The starting design was a 64-residue minibinder with two helices set against its target, an AlpA family transcriptional regulator from Actinomycetes.

Target sequence: MARPPLYLVGHHEIGILLGDLSRQRTYQITIRPDFPAPVAELSQGKVWLGDQVEAWIAANRAGPPPRGRVTPGSPPAADRPGSPDD

Starting binder sequence: GPPELREELEKEIRPAARSIRRRMAEEILEENGLEGNPDARARMQRITEADTEKLVKKLLRILA

The predicted pose of the binder on its target:
Amino acid sequence: MARPPLYLVGHHEIGILLGDLSRQRTYQITIRPDFPAPVAELSQGKVWLGDQVEAWIAANRAGPPPRGRVTPGSPPAADRPGSPDD
Amino acid sequence: GPPELREELEKEIRPAARSIRRRMAEEILEENGLEGNPDARARMQRITEADTEKLVKKLLRILA
Repeated sequence: MARPPLYLVGHHEIGILLGDLSRQRTYQITIRPDFPAPVAELSQGKVWLGDQVEAWIAANRAGPPPRGRVTPGSPPAADRPGSPDD
Repeated sequence: GPPELREELEKEIRPAARSIRRRMAEEILEENGLEGNPDARARMQRITEADTEKLVKKLLRILA
């Protein structure tokens, strides 16, 4: 099987991957709707596929565009970053 | 998949699952100041073994 080695991460490892973020800031990122879903939610915490987390980080460091003017009622001259939690 | 591929995949999965569960368990013990408490360590060992089995089964379903 031509596959990368299995790579699992938990909350602690995700904080390191995000640039040594605090536990609270890491948690806030992991609950974003666009953040990868964990592969397991176990009694001692959640586990993710590390490749998915690294792909998410790479895509977000490459700067996905803001949502632009999709927020109803926003003035045309100012983009809000939409609902970043979408 | 075929039984031989499942067994080879399990050989990769089980050490990875055990490794991450052991790290998570040690982090919890450290956060609570319980590294030297034998009762806390024994309880954490039992949880780790149970969670490792759950994680192995979930990963086999996803990857096999």

The binder's first helix ran along target L6, L8 and V9 and reached the charged E13 and R23. Its second helix covered the target's V39 to V47 segment, where binder D51 hydrogen-bonded to the S43–Q44 loop. All structures and binding outcomes here were computed, not measured.

The first variant, L59V, shortened a second-helix leucine that rested on target L8. Its predicted interaction was about as strong as the starting design's. Valine touched target L6, L8 and V39, suggesting that this greasy patch accepted either side chain. The starting design remained the current lead.

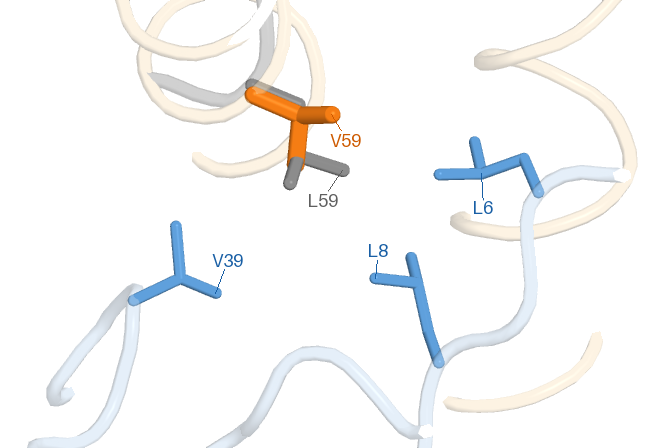
L59V near target L6, L8 and V39, with the old side chain gray, the new one orange and target residues blue. In every panel, a dashed line is a polar contact in that particular model; only those that persist from model to model count as bonds in the text.

E27Q/L55E altered a glutamate lying against target H12 and a leucine against target L42 and V47. The predicted outcome was a large loss, and the variant could not be placed reliably. Burying a charge among nonpolar residues was a plausible cause, although E27Q may have contributed.

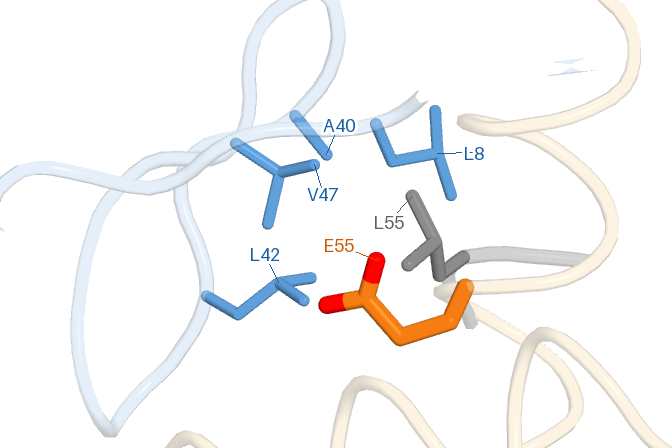
L55E overlaid on the earlier pose, with target L8, A40, L42 and V47.

E27A/D51L removed the same H12 contact along with the aspartate bonded to target S43 and Q44. Following these mutations, predicted binding was reduced and the pose became uncertain. Leucine's side chain cannot form hydrogen bonds, which may have mattered, but the two effects were not separated.

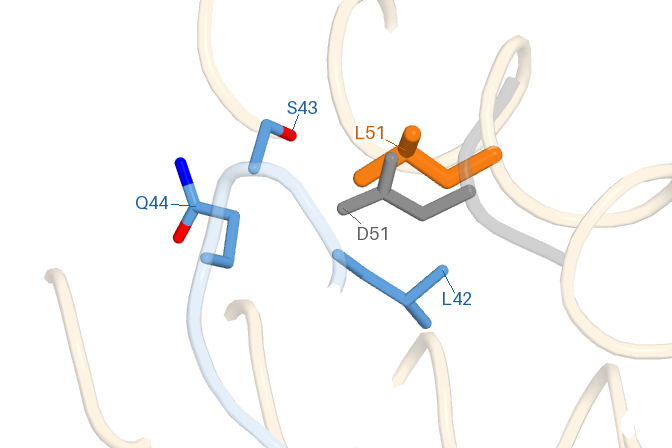
D51L overlaid on the earlier pose, with target L42, S43 and Q44.

In E12V/L63V, the original glutamate paired with target R3 and bonded to the L6 backbone, while the leucine only grazed L6. Adding both mutations was expected to weaken binding. No dependable pose emerged, and E12, having more contacts to lose, was the likelier source of the loss.

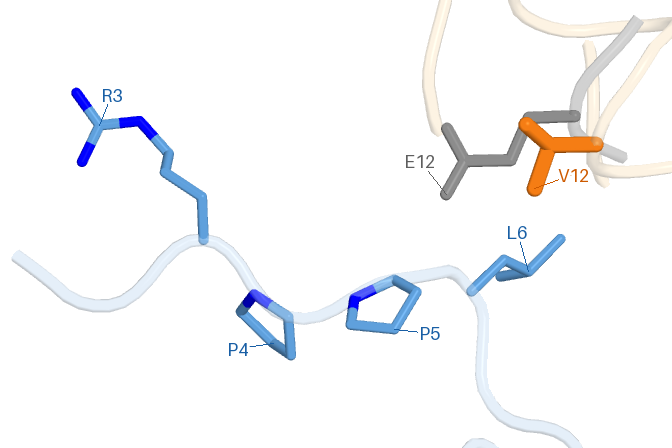
E12V beside target R3, P4, P5 and L6.

R23I replaced the binder arginine that formed a salt bridge with target E13. According to the model, it likely diminished binding. Isoleucine could not maintain that bridge, but without a settled pose the cause remained unclear.

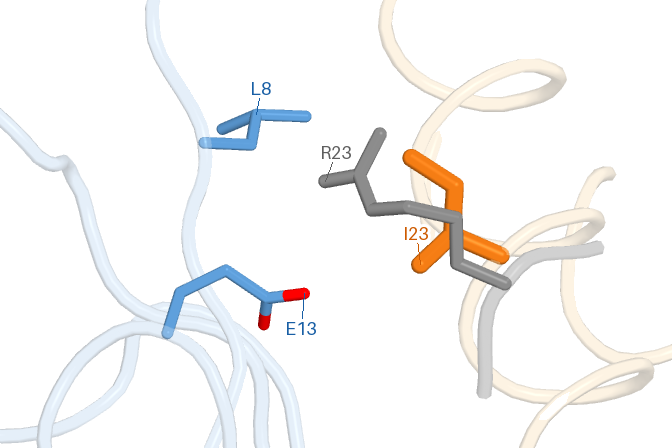
Binder R23I with target L8 and E13.

D51S/L59W shortened the loop-binding aspartate and enlarged the leucine on target L8. The predicted interaction lost much of its strength, and no clear binding arrangement was found. Serine may have fallen short of the loop, or tryptophan may have crowded the patch.

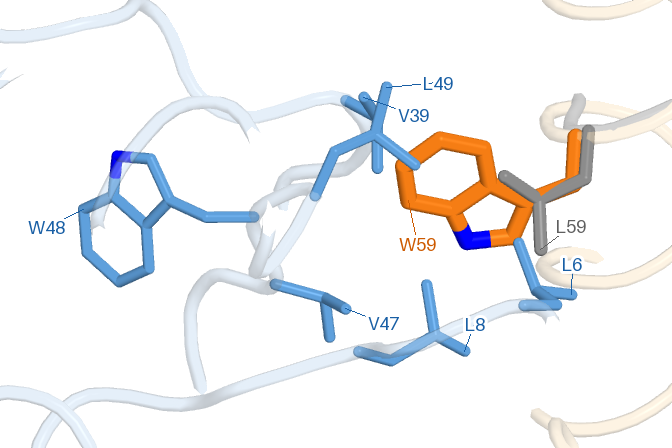
L59W overlaid on the earlier pose, with target L6, L8, V39, V47, W48 and L49.

R23P returned to the binder arginine paired with target E13. The predicted outcome was a gain, and this variant became the current lead. Proline lay against target P72 and G73, and binder I20 also reached P72. Since both proline and isoleucine gave up the salt bridge, the difference probably lay in shape. Proline usually disrupts a helix, but here its compact ring seemed to suit the target loop.

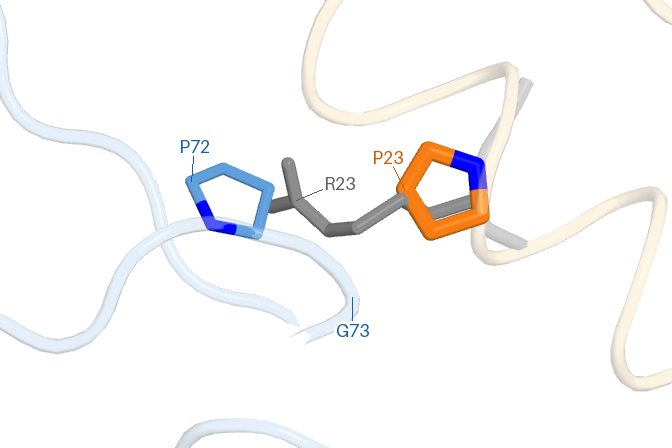
Binder R23P beside target P72 and G73.

I20V/P23L trimmed the isoleucine on target L8, V9 and P72 and replaced the new proline on P72 and G73. Predicted binding was sharply reduced, with no trustworthy pose. Either mutation could have spoiled the fit around P72.

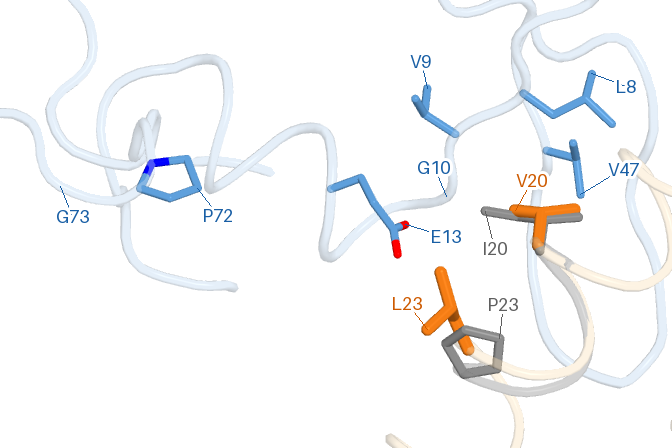
I20V/P23L with target L8, V9, G10, E13, V47, P72 and G73.

E30R/E35R reversed two charges, one on the first helix and one in the connecting loop, where neither residue had a lasting target contact. Adding them was predicted to tighten binding, and both were carried forward. The contacts did not explain this: binder R35 still had no regular partner, and R30 sat near the like-charged target R23.

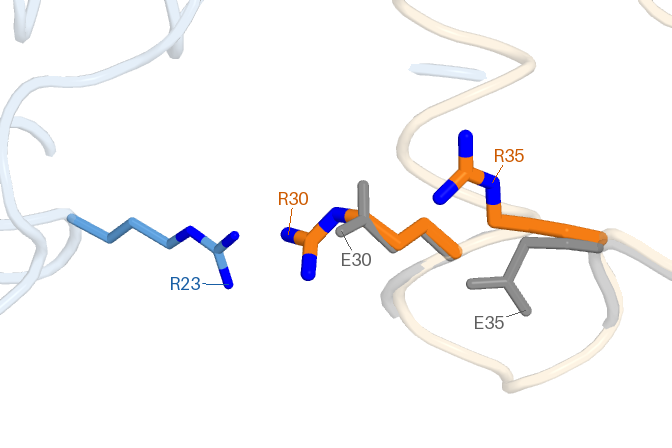
E30R/E35R with target R23.

E12V was then tested alone, removing the glutamate that bridged to target R3. The model indicated that it likely diminished binding greatly. Valine only brushed target L6 and offered R3 no opposing charge. Together with E12V/L63V, this suggested that the acidic side chain was an important anchor.

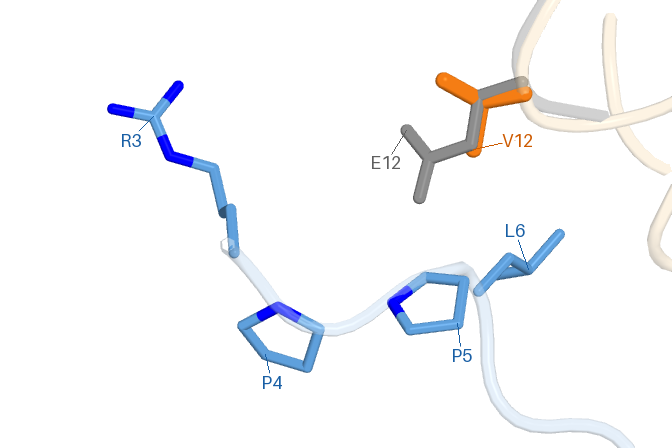
E12V with target R3, P4, P5 and L6.

R21L/K54E changed two residues on target L42, one from each helix; the arginine also touched and hydrogen-bonded to target Q44. The predicted interaction gained greatly in strength, making this the current lead. Both new side chains kept contact with L42, while binder I20 added target E13 and V47, and binder M24 shifted from target G45 to Q44. Leucine may have covered nonpolar L42 better, and glutamate may have eased repulsion with binder K58, but neither mutation was tested alone.

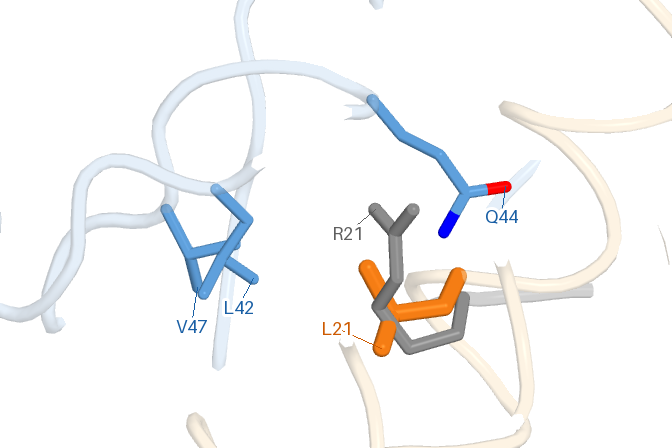
R21L near target L42, Q44 and V47.

E31D/K58R conserved the charges of a glutamate paired with target R23 and a lysine resting on target A40. Against the current lead, the predicted outcome was a wash, so neither was kept. Both contacts survived, suggesting some freedom in side-chain size.

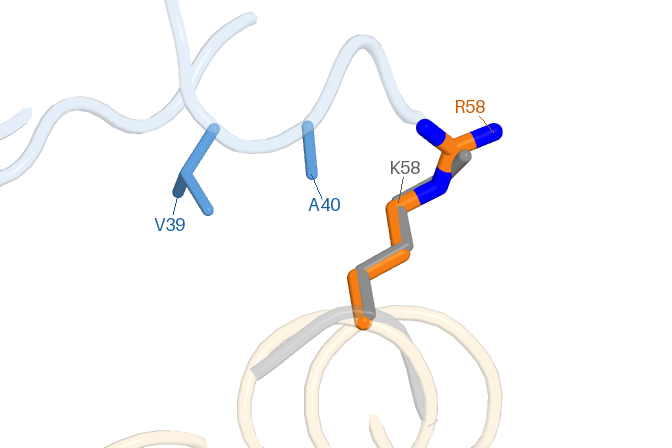
K58R beside target V39 and A40.

A16M/D51H enlarged the alanine on target L6 and the aspartate bonded to target S43 and Q44. Following these mutations, predicted binding was reduced. Methionine still touched L6, and histidine bonded to both side chains but lost the bonds to the loop's backbone. Binder L21 gained contact with Q44, whereas I47 lost it and L55 left target L42. Added bulk at either position may have unsettled the packing.

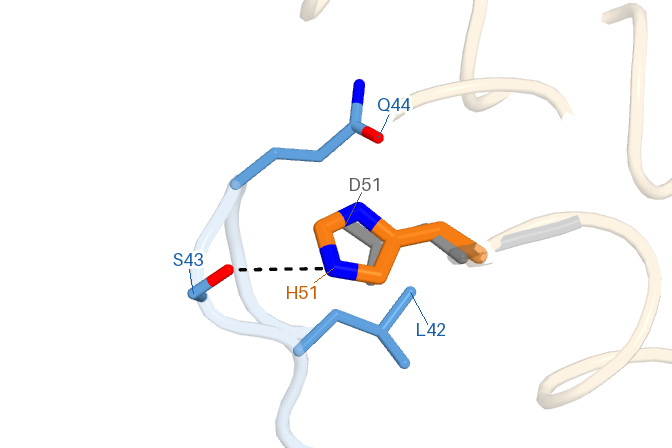
D51H with target L42, S43 and Q44.

I20F put an aromatic ring in place of the isoleucine touching target L8, V9, E13, V47 and P72. This was expected to make binding weaker. Phenylalanine reached target G10 but lost E13 and P72. Binder E12 also lost its bond to the target L6 backbone, P23 its contact with G73, and E27 a salt bridge to target R23, as though the ring had nudged the helix aside.

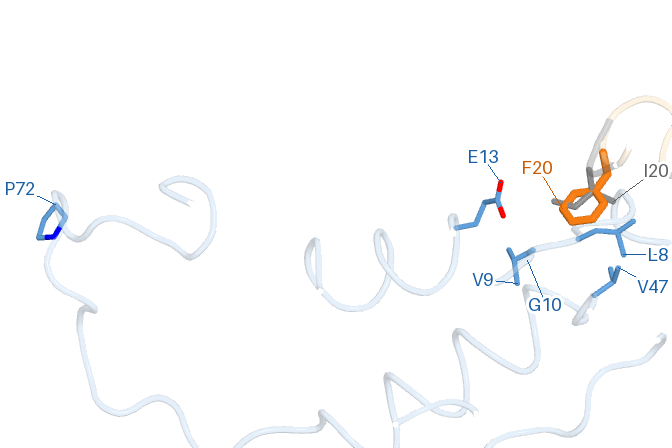
I20F among target L8, V9, G10, E13, V47 and P72.

I20V/D51L shortened that same isoleucine and made the loop-binding aspartate nonpolar. The model pointed to greatly diminished binding. Valine no longer reached target E13 or P72, leucine touched target L42 and Q44 without hydrogen bonds, and the bridge from binder E12 to target R3 disappeared. Both mutations probably carried a cost.

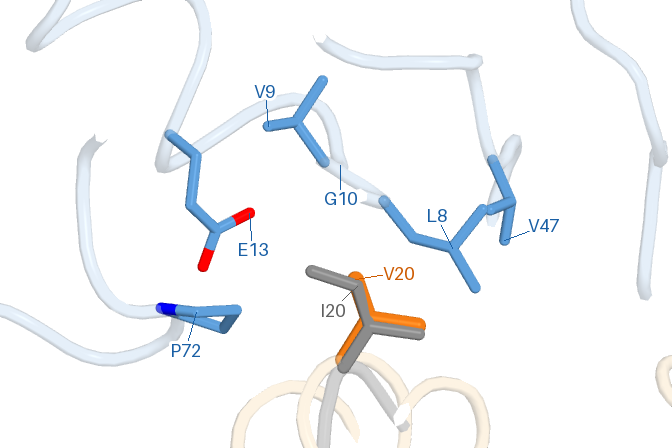
I20V among target L8, V9, G10, E13, V47 and P72.

D51N exchanged the aspartate bonded to target S43 and Q44 for its neutral counterpart. The predicted interaction kept roughly the strength of the current lead, which stayed in place. Asparagine retained hydrogen bonds to both side chains, though not to the backbone, suggesting that compact size and polarity mattered more than charge.

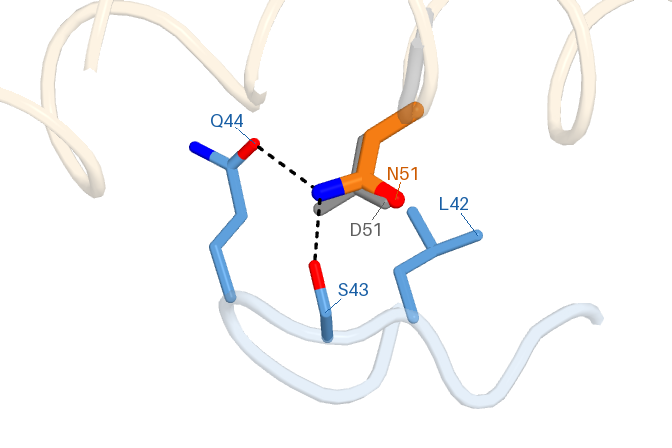
D51N with target L42, S43 and Q44.

The best design therefore carried R21L/R23P/E30R/E35R/K54E. It had a confidently modelled interface and was predicted to bind far better than the starting design.

Final binder sequence: GPPELREELEKEIRPAARSILRPMAEEILRENGLRGNPDARARMQRITEADTEELVKKLLRILA

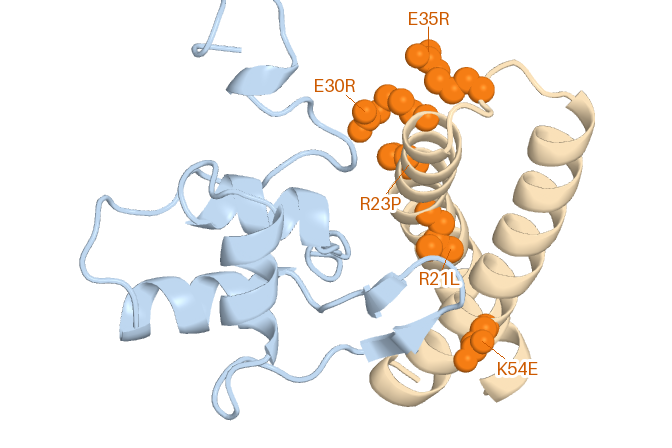
The final complex, with the target pale blue, the binder pale orange and side chains that differ from the start as orange spheres.

For this target, the predictions favored a nonpolar core held by polar anchors. In the core, binder position 20 suited isoleucine against target L8, V9, V47 and P72, L55 covered target L42 and V47, and position 59 accepted leucine or valine. Proline was preferred at binder position 23, beside target P72 and G73, and the L21/E54 pair was favored over target L42. R30/R35 also helped, for no evident reason.

The favored anchors were glutamate at binder position 12 for target R3 and aspartate or asparagine at 51 for target S43 and Q44, with acidic residues at 27 and 31 facing target R23. The predictions argued most directly against valine at 12, phenylalanine at 20 and isoleucine at 23. Valine at 20, leucine at 23, leucine, serine or histidine at 51, a charge at 55, and added bulk at 16 or 59 also warranted caution, although each was tested only alongside another mutation.